Changing a minibinder against a Lentzea anti-sigma factor antagonist

The target was an anti-sigma factor antagonist from Lentzea, possibly a single domain of it: MSAPLSSKPGDCVLRTHHHESVLVVNVSGEVDLATINPIANELIGLVTRRPHAVVVDLQTVTFLGSIGITLLLDAQEYAEQQGVPFATTAANRAVLRPLRLAGADRVLRPHATLPDAVSTVRAQIG

The starting binder was: MSEEEKKKMEERAERALKAMEKDPNVKVVVKPIGDGNVKVKVENKNRKAASELALYLQILLEDKGIVKPIEIDSMEDLKKLVKELLK

Predicted complex (target, then binder):
């Protein structure tokens, strides 16, 4: 399922695919006040469907604003409540720096690579 | 910070400031927390925009190496700080 692509300044694109029963949600572009609403609606909706597991792939995010960090933390908590294993993948400064500055890196603990994140959540599929 | 990154950050900061202007009441506190780092709190009725601006200020202050206390309680002074940090 491809996400709607259009947003105002600071375009952001969501794309999804499955990898070994894990729903991979790739986020590309800027995640901030201008782009957050469709991203939030789609991500929360995906978790609501209770996939076997979810990995949010942030490796092509070019900026992660405070509202995007809040979304990721809320999505992690919501996935936990729904019994859906959840992880994030990021290795880029555009994501890791905002996470560190907000103190969210200790909670989200993104994996350095997509295979590691997938492996981790697959181990949790009960 | 590259000129392209500065321009994008200017645009982000301007959007947050514009969103906050519906309530001109603002308080910004910057406190040093050691090791060249600062913590930034921005209070405004528009909590989402305030949180965005707090992050932008943390990034800009870190890039400039500014590690001193700052307190601001007006939108005019906040806009001046943002403009200065983007020079």
């Amino acid at each position: 399922m491809s996400a709607p692509l259009s947003s105002k300044p600071g375009d952001c694109v969501l794309r999804t695919h499955h990898h070994e029963s894990v729903l991979v949600v790739n986020v590309s572009g800027e995640v901030d006040l201008a782009t957050i609403n469709p991203i939030a609606n789609e991500l929360i909706g995906l978790v609501t469907r209770r996939p076997h597991a979810v990995v949010v792939d942030l490796q092509t995010v070019t900026f992660l604003g405070s509202i995007g960090i809040t979304l990721l933390l809320d999505a992690q908590e919501y996935a936990e409540q729904q019994g859906v294993p959840f992880a994030t993948t990021a290795a880029n400064r555009a994501v890791l720096r905002p996470l560190r500055l907000a103190g969210a890196d200790r909670v989200l603990r993104p994996h350095a690579t997509l295979p590691d994140a997938v492996s981790t959540v697959r181990a949790q599929i009960g | 910070m590259s000129e392209e990154e500065k321009k994008k950050m200017e645009e982000r900061a301007e959007r947050a400031l514009k969103a906050m202007e519906k309530d001109p009441n603002v308080k910004v506190v910057v406190k040093p927390i050691g090791d060249g780092n600062v913590k930034v709190k921005v209070e405004n009725k528009n909590r989402k925009a305030a949180s965005e601006l707090a992050l932008y200020l943390q990034i800009l202050l870190e890039d400039k190496g500014i590690v001193k206390p700052i307190e601001i309680d007006s939108m005019e002074d906040l806009k001046k700080l943002v403009k200065e940090l983007l020079k």

All structures and binding changes here were computed, not measured.

With p.Lys48Asp + p.Glu52Asp + p.Ile59Glu, predicted association deteriorated sharply from that of the starting binder, the first incumbent, and no reliable complex emerged. Binder Lys48 had rested against target Ile67, and Ile59 against target Arg97. Binder Glu52 had hydrogen-bonded to the backbone of target Ser66 and Ile67, which the shorter aspartate may have struggled to reach.

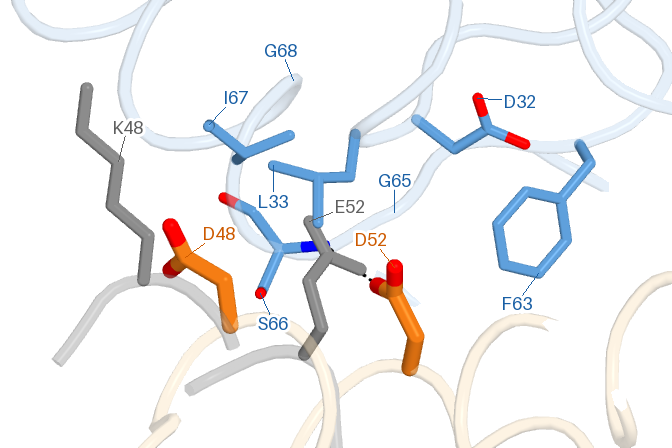
Close-up of p.Glu52Asp and p.Lys48Asp near target Leu33, Ser66 and Ile67, with old side chains gray, new ones orange and target residues blue. Each close-up shows one of several predicted models, with close polar atoms joined by dashes; some don't hold up in repeat predictions, and the text doesn't count them.

For p.Met9Gln + p.Ile59Leu, the modelled interface bound far worse, and the binder's placement was uncertain. Binder Met9 had only grazed target Phe63, while Ile59 lay against target Arg97 and hydrogen-bonded to it through its own backbone. Leucine keeps the hydrophobicity but branches differently, so shape may have mattered, as may glutamine's polarity beside an aromatic ring.

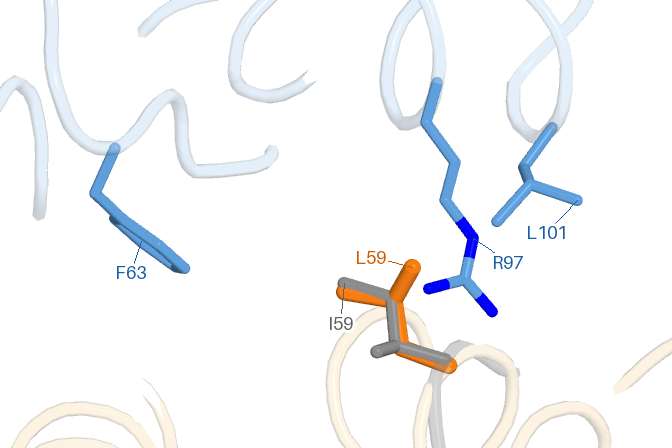
Close-up of p.Ile59Leu with target Phe63, Arg97 and Leu101.

For predicted binding, p.Lys8Arg + p.Ile59Lys + p.Glu62Leu was highly detrimental, leaving no dependable arrangement. Binder position 8 kept the positive charge that had paired with target Glu30. However, Leu62 could not reproduce glutamate's salt bridges to target Arg97 and Arg100, and Lys59 probably added repulsion near Arg97.

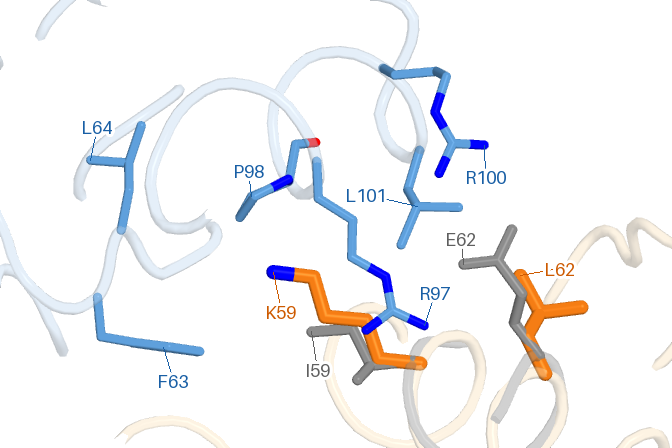
Close-up of p.Ile59Lys and p.Glu62Leu, laid onto the earlier pose, with target Arg97, Arg100 and Leu101.

The p.Ala19Leu + p.Lys48Asp design was predicted to bind more strongly and became the incumbent. Binder Leu19 brushed target Leu33, where alanine had made no steady contact, and Asp48 met target Ile67 as lysine had. Binder Arg12 gained a salt bridge to target Asp32, while Ser51 lost a hydrogen bond to target Ser66. Neither replacement could be credited alone, but Asp48 was evidently tolerable, pointing suspicion for the first design's loss toward its other replacements.

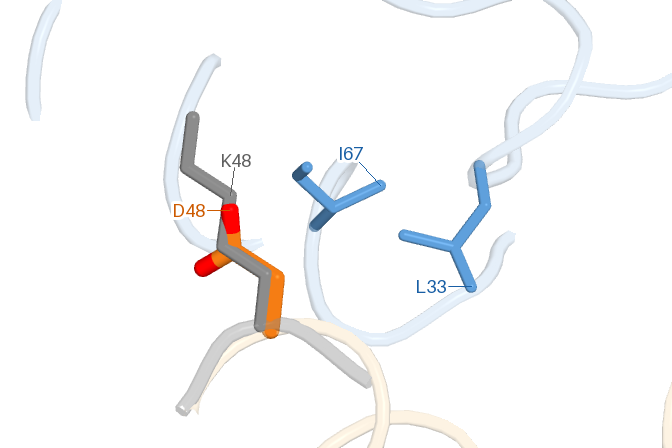
Close-up of p.Lys48Asp with target Leu33 and Ile67.

Design p.Asp48Gln + p.Glu62Arg was computed to be strongly affinity-lowering and could not be placed reliably. Binder Asp48 had touched target Ile67, and Glu62 had paired with target Arg97. Reversing the charge at 62 plausibly turned attraction into repulsion.

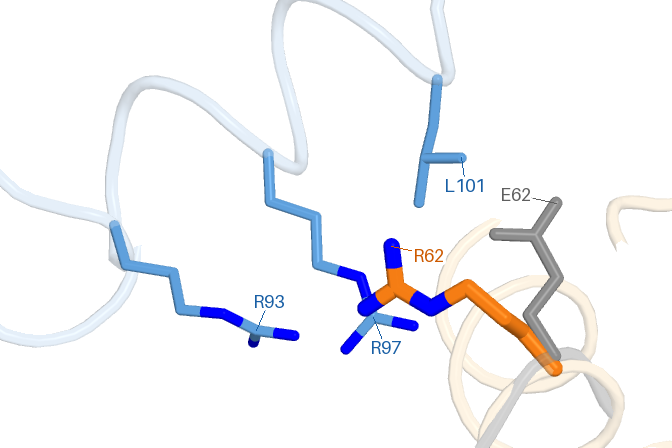
Close-up of p.Glu62Arg, laid onto the earlier pose, with target Arg93, Arg97 and Leu101.

With p.Met9Tyr + p.Tyr56Phe + p.Asp63Tyr, modelled association fell steeply, and the complex was unresolved. Binder Met9 and Tyr56 had both met target Phe63, the former lightly. Crowding there was one possible cause, and losing the acid at binder position 63, a partner of target Arg97, was another.

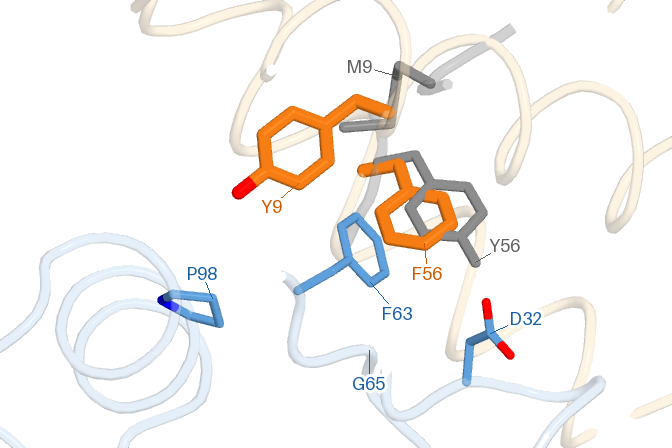
Close-up of p.Tyr56Phe and p.Met9Tyr with target Asp32, Phe63 and Gly65.

For p.Lys8Arg + p.Glu52Ser + p.Glu62Ala, the interface was expected to bind much worse, with no trustworthy geometry. Arginine preserved the binder's charge facing target Glu30. Binder Ser52, however, was probably too short to span target Leu33 and Gly65 through Ile67 as glutamate had, and Ala62 offered target Arg97 no countercharge.

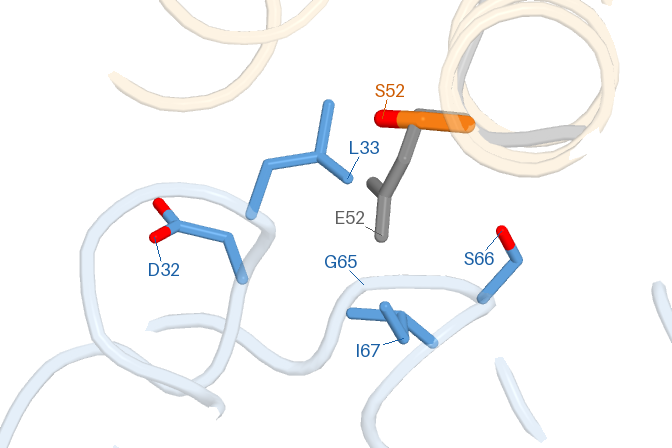
Close-up of p.Glu52Ser, laid onto the earlier pose, with target Leu33, Ser66 and Ile67.

For computed binding, p.Ala49Ile + p.Glu52Phe + p.Glu62Gln was very harmful, and no clear binding mode emerged. Binder Ala49 had just reached target Leu33, so isoleucine may have crowded it. Binder Phe52 lacked the oxygens that accepted hydrogen bonds from the target backbone, while Gln62 kept glutamate's size without the charge that suited target Arg97.

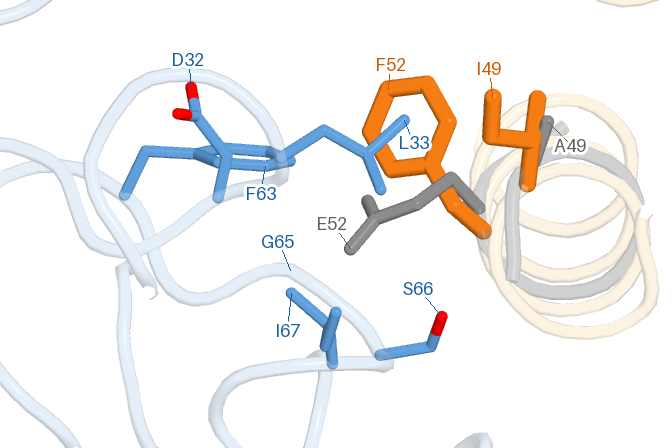
Close-up of p.Glu52Phe and p.Ala49Ile, laid onto the earlier pose, with target Leu33, Ser66 and Ile67.

Predicted binding of p.Glu62Lys + p.Asp63Glu was far weaker than the incumbent's, with the orientation in doubt. Both original binder acids had formed salt bridges with target Arg97. Position 63 stayed acidic, making the reversed charge at 62 the likelier cause.

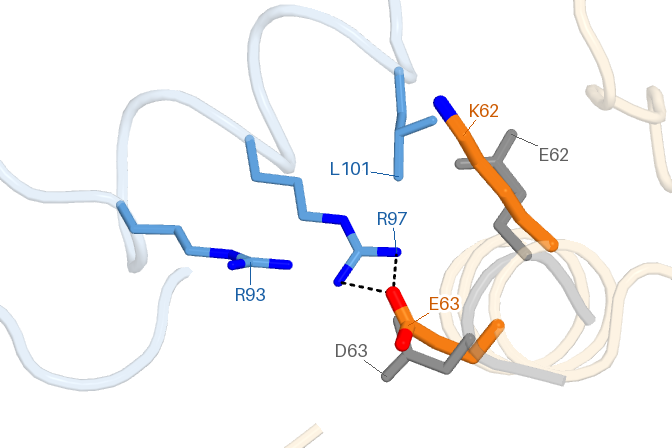
Close-up of p.Glu62Lys and p.Asp63Glu with target Arg93, Arg97 and Leu101.

Design p.Lys8Asn + p.Gln58Leu + p.Asp63Glu was predicted to be affinity-enhancing and became the incumbent. Binder Glu63, longer than aspartate, kept the salt bridge to target Arg97, lay along that side chain and also reached target Arg93. Binder Leu58 met target Leu101 as glutamine had, but with better-matched hydrophobic chemistry. Either may have helped, and Asn8 gave up the bridge to target Glu30 without preventing the gain.

Elsewhere, binder Ser51 and Glu52 gained hydrogen bonds to target Ser66, and Ile59 shifted its packing from target Arg97 to Phe63. Binder Arg12 lost its link to target Asp32, and Leu55 its contact with target Leu101.

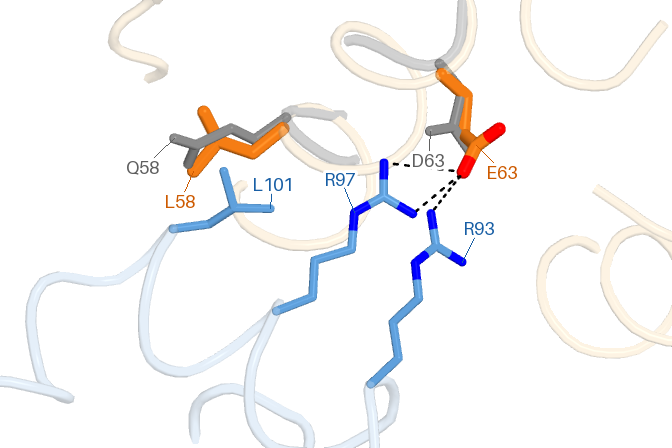
Close-up of p.Asp63Glu and p.Gln58Leu with target Arg93, Arg97 and Leu101.

With p.Asn8Leu + p.Arg12Val + p.Arg15Asn, predicted association deteriorated greatly, leaving no convincing complex. Binder Asn8 had no lasting contact to lose. Binder Arg12 had paired with target Glu30 and leaned on target Phe63, while Arg15 paired with target Asp32. Removing both arginines probably left this acidic patch without partners.

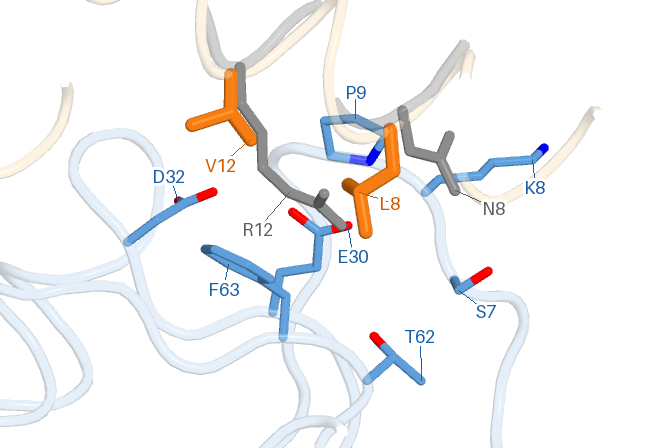
Close-up of p.Arg12Val and p.Asn8Leu, laid onto the earlier pose, with target Glu30, Asp32 and Phe63.

For p.Glu11Leu + p.Arg12Ser + p.Ser51Leu, the computed interface bound far worse and had no well-defined arrangement. Binder Glu11 had not steadily touched the target. Binder Ser12 lacked the charge and reach to serve target Glu30 and Phe63, and Leu51 replaced a small hydrogen-bonding partner of target Ser66 with nonpolar bulk. Either loss could have been responsible.

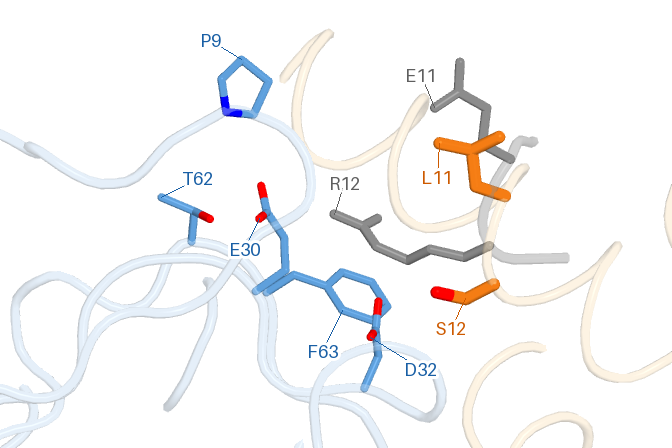
Close-up of p.Arg12Ser and p.Glu11Leu with target Pro9, Glu30 and Phe63.

For modelled binding, p.Asp48Asn + p.Leu55Glu + p.Glu62Asp was severely detrimental, and placement was unreliable. Binder Leu55 had covered target Gly65, Ser66 and Pro98, where a charge would probably be costly to bury. Binder Asp62 may have fallen short of target Arg97 and Arg100, and the effect of Asn48, at the position facing target Ile67, could not be separated.

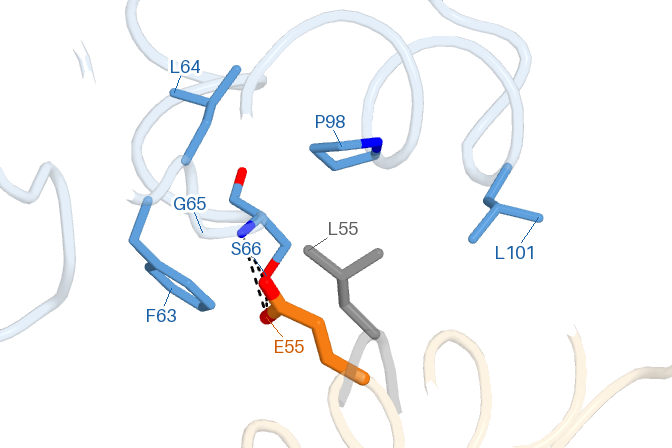
Close-up of p.Leu55Glu with target Gly65, Ser66 and Pro98.

The p.Ala13Leu + p.Glu52Ala + p.Glu62Leu design was expected to bind far more weakly than the incumbent, and its position remained unsettled. Binder Ala13 had no regular target partner. The other replacements removed the binder's side-chain hydrogen bonds to target Ser66 and Ile67 from position 52 and its salt bridges to target Arg97 and Arg100 from position 62, probably loosening both ends of the helix's contact.

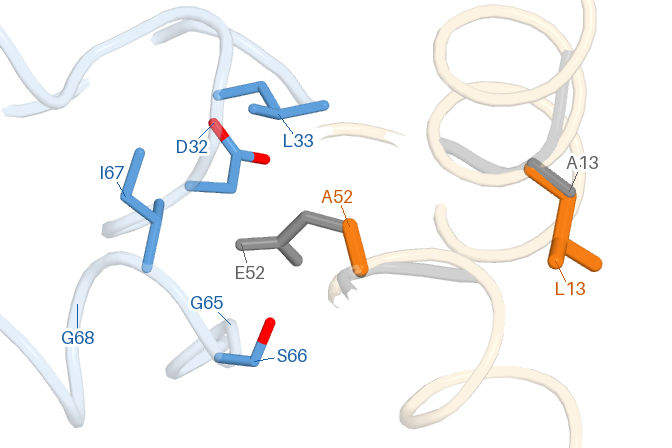
Close-up of p.Glu52Ala and p.Ala13Leu, laid onto the earlier pose, with target Leu33, Ser66 and Ile67.

Design p.Met9Phe + p.Asp48Tyr was computed to lower affinity greatly. Binder Phe9 still met target Phe63, and Tyr48 still met target Ile67. However, binder Ser51 and Glu52 lost hydrogen bonds to target Ser66, and Arg15 lost its bridge to target Asp32 as Arg12 gained one. The bulky rings may have nudged neighboring polar groups out of alignment.

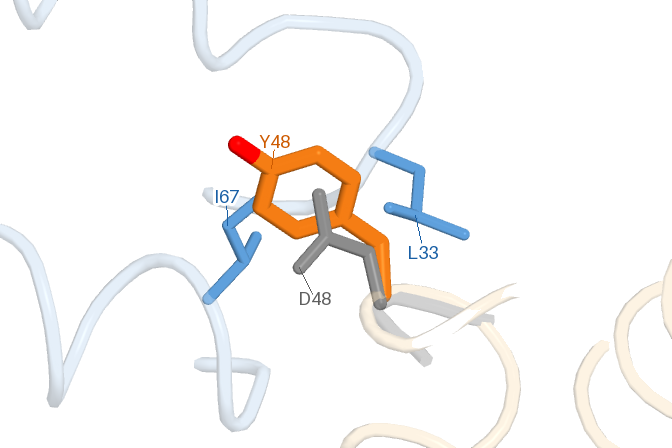
Close-up of p.Asp48Tyr with target Leu33 and Ile67.

With p.Glu52Met + p.Leu58Gln + p.Glu62Tyr, predicted association dropped sharply, and no credible complex remained. Binder Met52 had glutamate's reach but no carboxylate for the backbone of target Ser66 and Ile67, and Tyr62 had no charge for target Arg97 and Arg100. Binder Gln58 had already sat against target Leu101 in the starting complex, so it seemed the least likely cause.

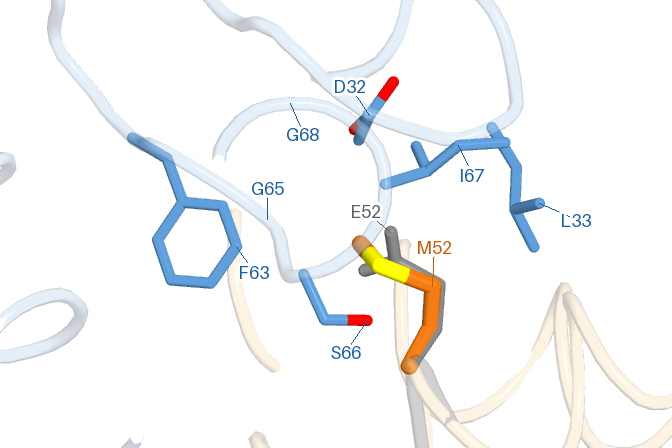
Close-up of p.Glu52Met, laid onto the earlier pose, with target Leu33, Ser66 and Ile67.

For p.Arg15His + p.Asp48Glu + p.Glu52Tyr, the modelled interface bound much worse, and the binder sat differently. Binder His15 lost arginine's bridge to target Asp32, and position 48 moved from target Ile67 to Leu33. Binder Tyr52 lay against target Ile67 and Thr70 without glutamate's hydrogen bonds, suggesting that those bonds had helped fix the orientation.

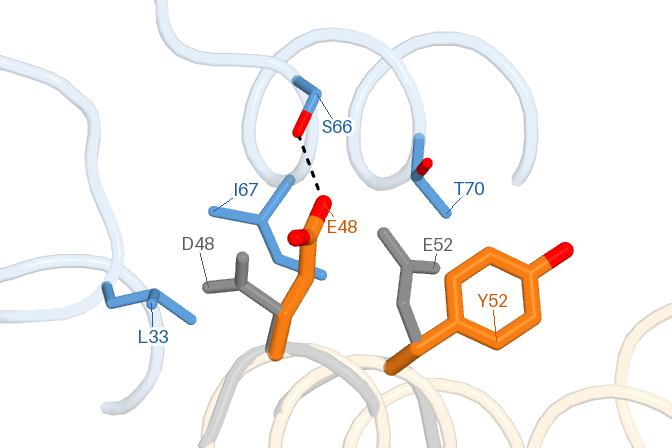
Close-up of p.Glu52Tyr and p.Asp48Glu, with the old binder laid onto the new pose, near target Leu33, Ile67 and Thr70.

For predicted binding, p.Pro32Glu + p.Lys68Glu was detrimental. Neither binder position, in a strand and a loop respectively, steadily touched the target before or after. Binder Glu52 lost a hydrogen bond to target Ser66, but the contacts gave no clear explanation for the decline.

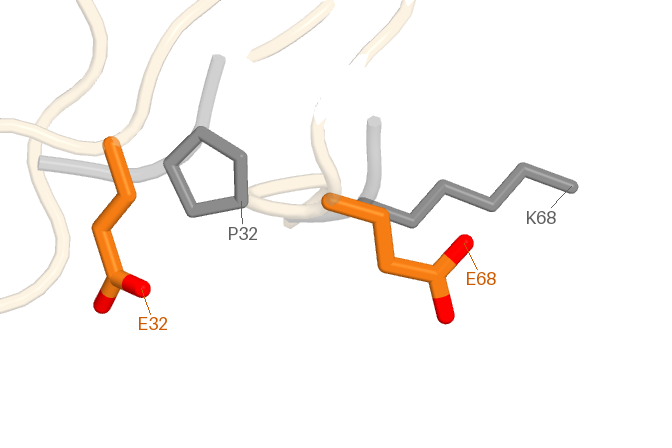
Close-up of p.Pro32Glu and p.Lys68Glu, with no target residue near enough to be drawn.

Predicted binding of p.Ala16Val + p.Ala54Val + p.Asp73Asn was stronger than the incumbent's, and this design took its place. Binder Val16 lightly touched target Leu33, which alanine had not steadily reached, while positions 54 and 73 remained without stable contacts. Binder Glu52 lost some of its hydrogen bonding to target Ser66 but kept its hold on the target backbone. Better packing within the binder was possible, though the contacts did little to explain the gain.

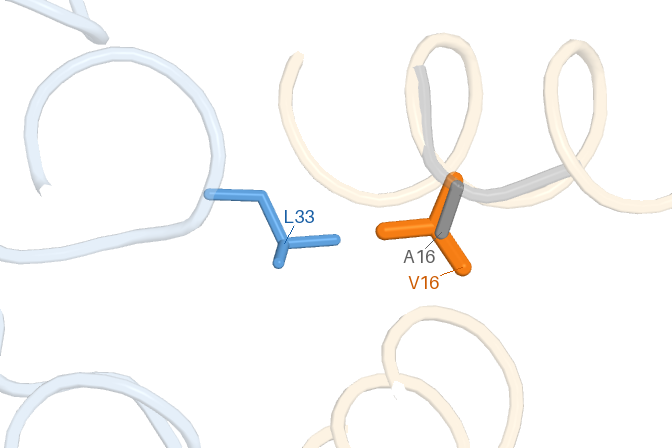
Close-up of p.Ala16Val with target Leu33.

This design was the best overall, with a confidently modelled interface and far better predicted binding than the start. It carried p.Lys8Asn + p.Ala16Val + p.Ala19Leu + p.Lys48Asp + p.Ala54Val + p.Gln58Leu + p.Asp63Glu + p.Asp73Asn: MSEEEKKNMEERAERVLKLMEKDPNVKVVVKPIGDGNVKVKVENKNRDAASELVLYLLILLEEKGIVKPIEINSMEDLKKLVKELLK

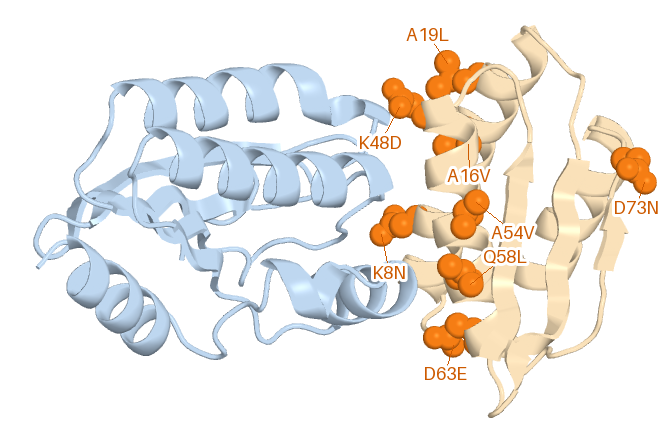
The whole final complex, with the target pale blue, the binder pale orange and side chains that differ from the start as orange spheres.

The predictions favored a binder with a hydrophobic center flanked by complementary charges. On its second helix, glutamate at 52 suited the backbone of target Ser66 and Ile67, supported by a small polar Ser51. Glutamates at binder positions 62 and 63 shared target Arg97 and reached target Arg100 and Arg93, respectively. Between these sites, binder Leu55, Tyr56, Leu58 and Ile59 covered the surface formed by target Phe63, Gly65, Pro98 and Leu101. On the first helix, the predictions favored keeping Arg12 and Arg15 opposite target Glu30 and Asp32, with binder Met9 against target Phe63. Modest hydrophobic growth at binder positions 16 and 19 and aspartate at 48 accompanied predicted gains near target Leu33, while Lys8 was dispensable.

The predictions argued against positive charge facing the target's arginines, charge at binder positions 55 or 59, and aromatic bulk at 9 or 48. Every design that replaced binder Arg12, Arg15, Glu52, Ile59 or Glu62 fared far worse in the calculations, even when the replacement was chemically similar. Because replacements always came in groups, these preferences remained inferences, best supported at the repeatedly varied positions 52 and 62.